Client: The target is a C-type lysozyme inhibitor domain-containing protein from unclassified Rhodocyclales, possibly just one domain of it. Its site combines largely hydrophobic strand residues with loops carrying several charges.

Target sequence: MFAGVALVVAGCAVQPQSPQALSYRCDDGREFAVSVAPSGGEASIEIARMRFSLVADPAAAPGEQFSCSMLTLRRQGDLASVDMEGSQHFSNCRIKR

Starting minibinder: NNPGFSRLVRRIIRRIRRRIGERLKKSPRVARIVERQLERSAEFFQYLLDNGAPERLLERLGEKIVEMLKERIEKLLEEEAQ

The two are predicted to dock like this:
Amino acid sequence: MFAGVALVVAGCAVQPQSPQALSYRCDDGREFAVSVAPSGGEASIEIARMRFSLVADPAAAPGEQFSCSMLTLRRQGDLASVDMEGSQHFSNCRIKR
Amino acid sequence: NNPGFSRLVRRIIRRIRRRIGERLKKSPRVARIVERQLERSAEFFQYLLDNGAPERLLERLGEKIVEMLKERIEKLLEEEAQ
Repeated sequence: MFAGVALVVAGCAVQPQSPQALSYRCDDGREFAVSVAPSGGEASIEIARMRFSLVADPAAAPGEQFSCSMLTLRRQGDLASVDMEGSQHFSNCRIKR
Repeated sequence: NNPGFSRLVRRIIRRIRRRIGERLKKSPRVARIVERQLERSAEFFQYLLDNGAPERLLERLGEKIVEMLKERIEKLLEEEAQ
């Protein structure tokens, strides 16, 4: 059940929808969830109840890189990572099922 | 737990609140929305800190949040005036 609109901070657009999100789990047990818009041009990432709206990087392969001013999400196959301020704080993350 | 955040996280949140405070005085509704956002931001900072994020990362993210909240507040005030 969706309890309402999650507000997004840091200039990322508010995304009130919660489409099918993919959860990722990283080597040290950290988790985040990602949903990609049907167009492939936008995504959202949720870390610790904070949601960021991301825009696809047109120079990257489709679906593989999305960013906002605070972070960059990279995905390849079942793997993902999140870079913040030049540091990869979420690395070797895999889709949870 | 520290009610419910470390000294570093509380300091960053206090700094953010101070930097946007004049804008919040314009609307109690906007202030409530932004205070919820600050609570989520504190949880996010605490999560990152608990997972090894260096202090400099939290400080840099805090600066970005200030600027984004300033823009968000103006948008919320415009919507309220409609």

Consultant: The binder's second and third helices cover target I47, M50, F52, M70, M84 and F90, with salt bridges to target R49 and E85. All structures and binding outcomes here are computed, not measured.

Client: What do F44Y and R72K do to the binder?

Consultant: They cause a large predicted loss. F44 sits among target I47, M50, F52 and M84, while R72 only grazes target L7. The variant cannot be placed reliably, but burying a hydroxyl in that greasy patch is a plausible cost.

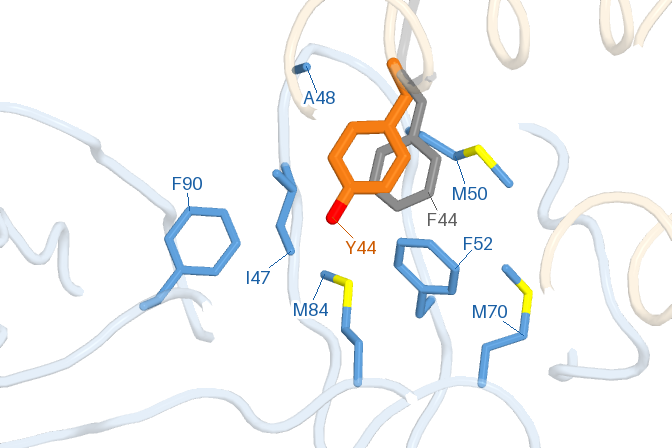
F44Y overlaid on the earlier pose, with the old side chain gray, the new orange, and target residues including I47, M50, F52 and M84 blue. Only one of the repeated predictions is pictured each time, with dashes for its possible hydrogen bonds; a bond that most other predictions lack is treated as absent in the text.

Client: How about R40W, N51H and L57N?

Consultant: That variant ranks worse. W40 leans on target R49, H51 loses asparagine's backbone hydrogen bond with target R30, and N57 trades packing against target M84 and E85 for hydrogen bonds to S87 and H89. No single mutation can be blamed.

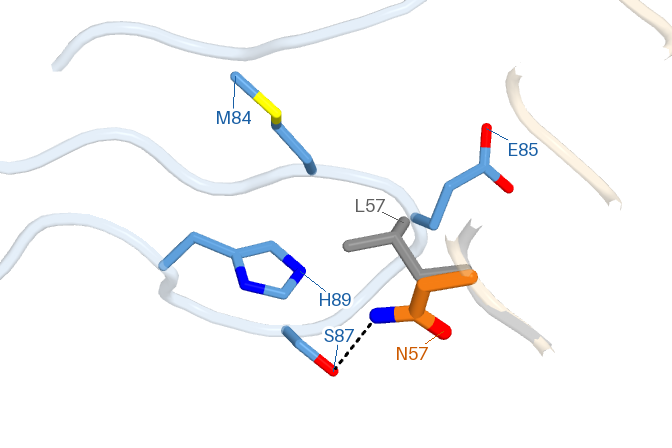
L57N beside target M84, E85, S87 and H89.

Client: And L48F with L69R?

Consultant: Predicted binding is weaker. F48 adds target I47 to leucine's partners, M84 and F90, and R69 brushes target M50. The binder shifts and loses its hydrogen bond to target R30, perhaps to accommodate the larger ring.

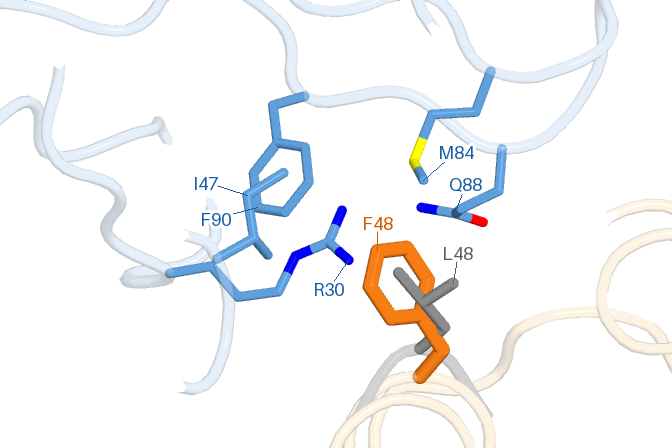
L48F among target R30, I47, M84 and F90.

Client: What about Q37D, R40I and N51H?

Consultant: This ranks better and becomes the best design so far. Where R40 hardly reaches target R49 and M50, I40 rests against both, plausibly replacing charge repulsion with hydrophobic contact. D37 lets go of target V9, and H51 stays against target R30 without the hydrogen bond.

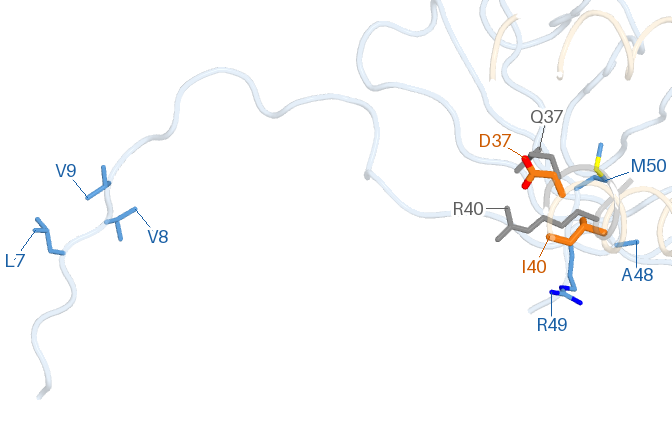
R40I and Q37D near target V9, R49 and M50.

Client: From there, what do I40R, H51N and K64R give?

Consultant: A large predicted loss. N51 regains hydrogen bonding to target R30, but R40 puts positive charge beside target R49. R64, though still positive, loses lysine's salt bridge to target E85 and its contact with target S69.

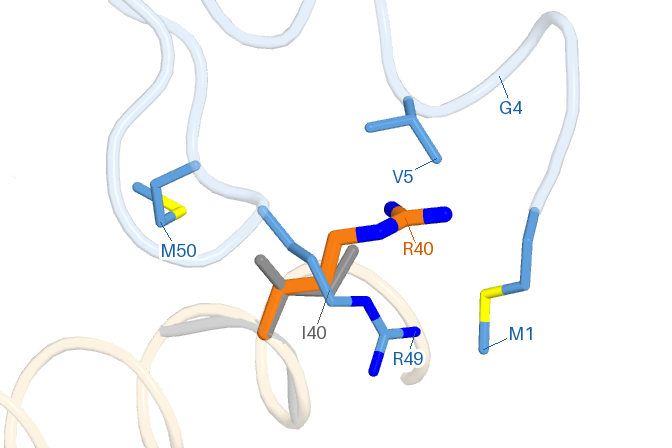
I40R near target R49 and M50, with the old binder overlaid on the new pose.

Client: And H51N, L57N and R60K?

Consultant: The variant ranks far worse. The binder moves, and N57 exchanges packing on target M84 and E85 for a hydrogen bond to S87. N51 and K60 still meet target R30 and E85, respectively, so the contacts only partly explain the drop.

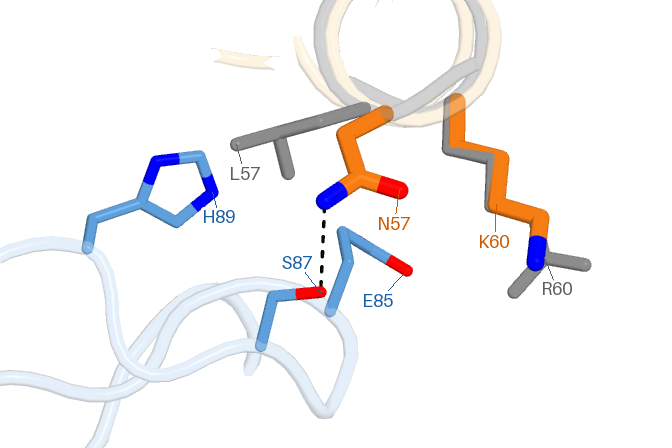
L57N and R60K near target E85, S87 and H89, with the old binder overlaid on the new pose.

Client: How does R14D fare with I40R and H51N?

Consultant: It underperforms in silico. Binder position 14, on the first helix, has no lasting target contact either way. N51 recovers its backbone hydrogen bond to target R30, but R40 replaces isoleucine's packing with likely repulsion from target R49.

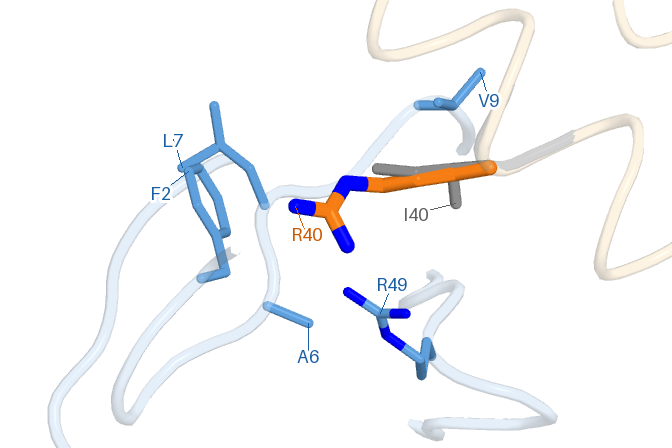
I40R near target L7, V9 and R49, with the old binder overlaid on the new pose.

Client: What happens with I40Y, F44V and R60E?

Consultant: Binding is far less likely, by the model. With no dependable pose, the reasons are inferred: valine may underfill the hydrophobic patch that F44 occupies, and E60 would bring negative charge toward target E85.

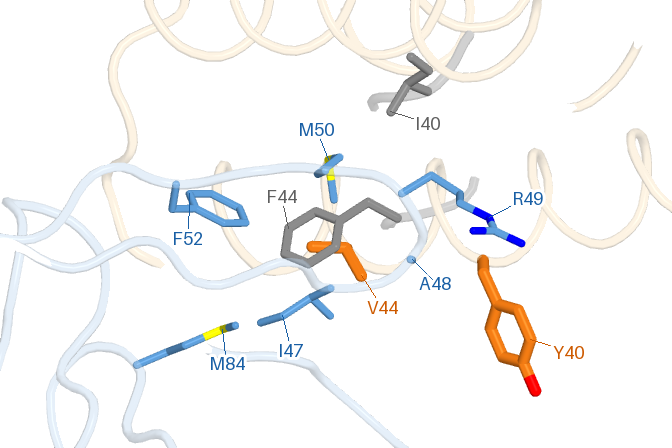
F44V and I40Y with target I47, R49, M50, F52 and M84.

Client: And E43D, L57G and R60F?

Consultant: These also rank far worse, and the binder's placement is uncertain. The shorter D43 may miss glutamate's salt bridge to target R49. Glycine removes the side chain lying against target M84 and E85 and may loosen the third helix, while F60 removes a positive charge beside target E85.

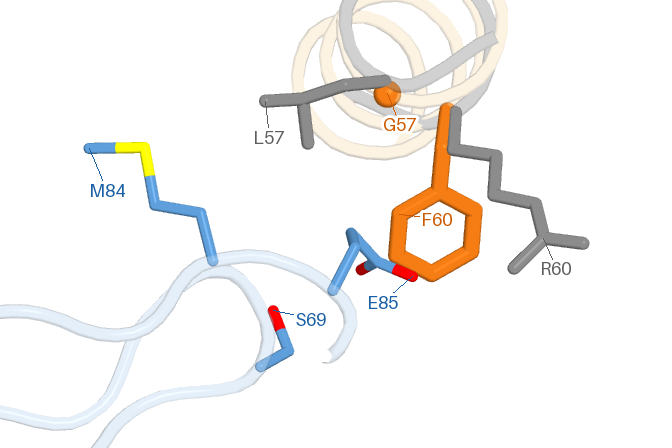
R60F and L57G overlaid on the earlier pose, near target S69, M84 and E85.

Client: What do A42G and F45L do?

Consultant: They bring a predicted gain, and both carry forward. Neither second-helix position holds a steady target contact before or after, although binder M68 now reaches target M50. Any benefit is presumably indirect, perhaps through how the helices settle together.

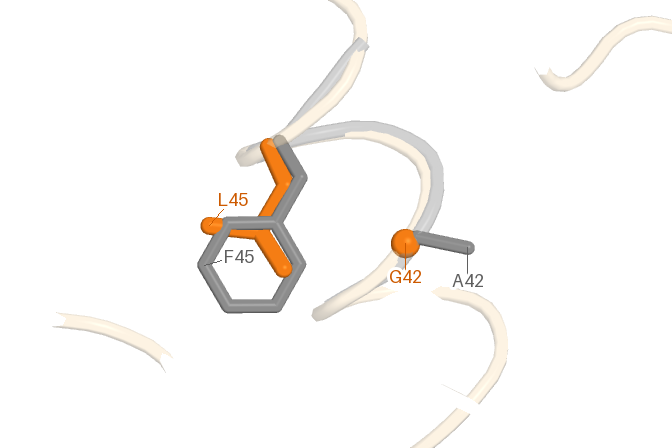
A42G and F45L, with the old binder overlaid on the new pose and no target residue close enough to draw.

Client: How about I40R, H51N and R72L?

Consultant: Predicted binding is much weaker. R40 only skims target R49 and M50, and L72 loses a marginal contact with target L7. N51 restores its backbone hydrogen bond, but binder Y47 and M68 leave target R30 and M50, respectively. Lost packing may outweigh that bond.

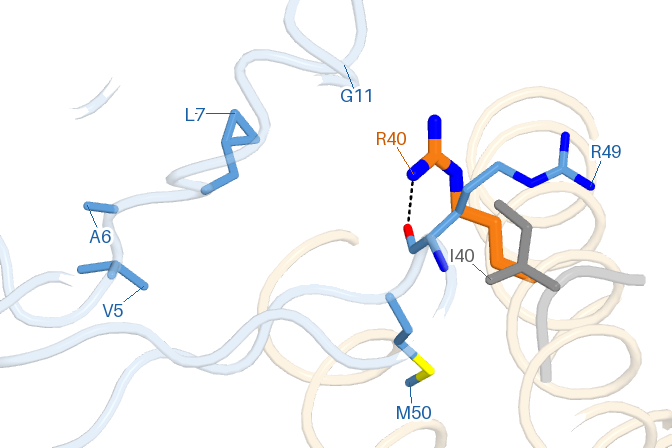
I40R near target L7, R49 and M50.

Client: And I40W with L57N?

Consultant: The pair ranks worse. W40 keeps target R49 but loses M50, suggesting that the bulky ring fits less well than isoleucine. N57 gives up target M84 while hydrogen bonding to S87 and H89, and its own effect cannot be separated.

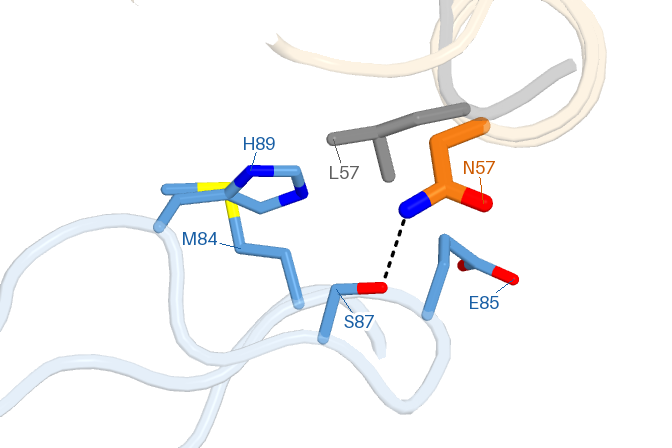
L57N with target M84, E85, S87 and H89.

Client: What comes of E43Q and I65T?

Consultant: A large predicted loss. Neutral Q43 forfeits the salt bridge to target R49, and the smaller, polar T65 loses most of isoleucine's contact with target M50 and M70. The binder shifts, so that its D37 pairs with target R49 and its F44 leaves target F52.

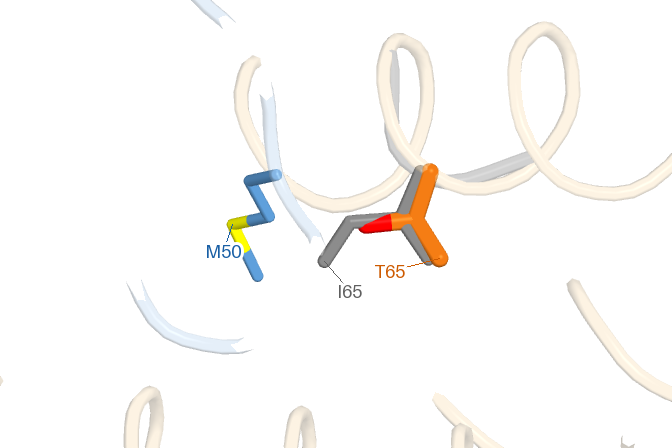
I65T near target M50, with the old binder overlaid on the new pose.

Client: What about S41A, Y47S and L57N?

Consultant: This variant outperforms the best design so far in silico and replaces it. N57 leaves target M84 but keeps E85 and hydrogen bonds to S87 and H89, polar partners suited to an amide. A41, like serine, just brushes target M50. S47 sheds tyrosine's broad contact with target R30, I47, A48 and F90, while binder H51 gains target D28. Since N57 makes the same bonds in losing variants, the combination probably matters.

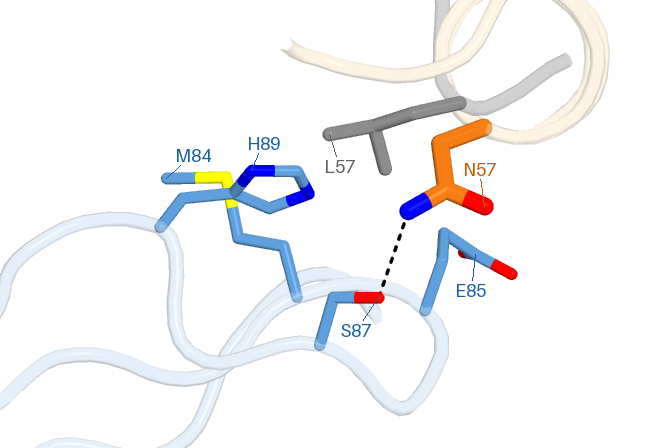
L57N alongside target M84, E85, S87 and H89.

Client: On that design, what do I40R, H51N and M68L do?

Consultant: They make binding far less likely, by the model. R40 again brings like charge to target R49, and N51 loses target D28. L68 keeps methionine's contact with target M70, but the pose changes and binder N57 loses its bond to target S87.

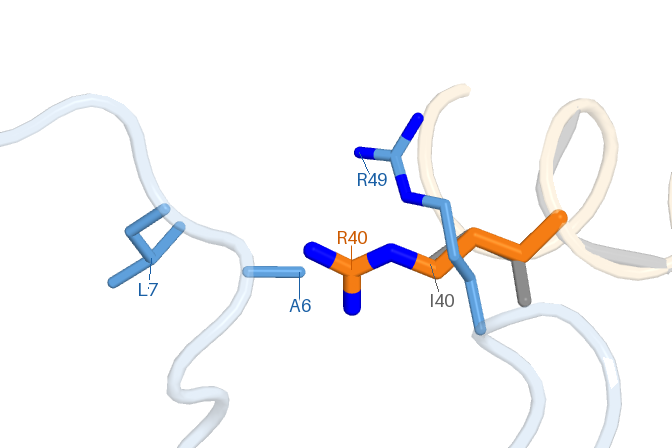
I40R near target A6, L7 and R49, with the old binder overlaid on the new pose.

Client: And H51N with N57L?

Consultant: That ranks worse. The binder shifts, N51 lacks histidine's contact with target D28, and L57 regains target M84 at the expense of the bonds to S87 and H89. Either loss could contribute.

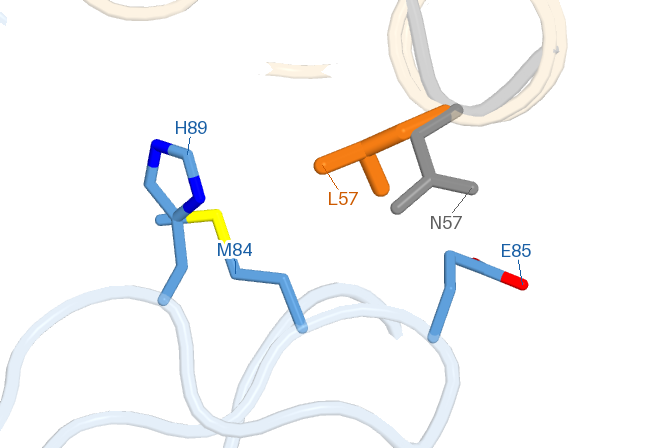
N57L near target M84, E85 and H89, with the old binder overlaid on the new pose.

Client: Which design is best overall?

Consultant: The one carrying Q37D, R40I, S41A, A42G, F45L, Y47S, N51H and L57N. It ranks far better than the start, and its interface is predicted with confidence.

Final sequence: NNPGFSRLVRRIIRRIRRRIGERLKKSPRVARIVERDLEIAGEFLQSLLDHGAPERNLERLGEKIVEMLKERIEKLLEEEAQ

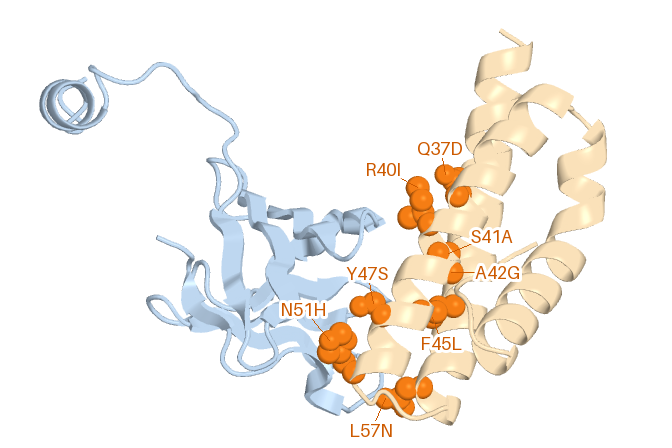
The whole final complex, with the target pale blue, the binder pale orange and side chains that differ from the start as orange spheres.

Client: So what does this target want from a binder?

Consultant: The predictions favor a hydrophobic center. Binder F44 covers target I47, M50, F52 and M84, binder L48 meets target M84 and F90, and binder L61, I65 and M68 gather around target M70. Beside these, an uncharged, medium-sized I40 suits target R49 and M50.

At the rim, they favor complementary charges and polar groups: E43 for target R49, K64 and R60 for target E85, H51 against target D28 and R30, and, in the company of A41 and S47, N57 for target S87 and H89.

Because the mutations come in groups, the lessons for single positions are inferences. Still, the predictions argue against arginine or large rings at binder position 40, tyrosine or valine at 44, extra bulk at 48, a small polar residue at 65, and anything that breaks the salt bridges to target R49 and E85.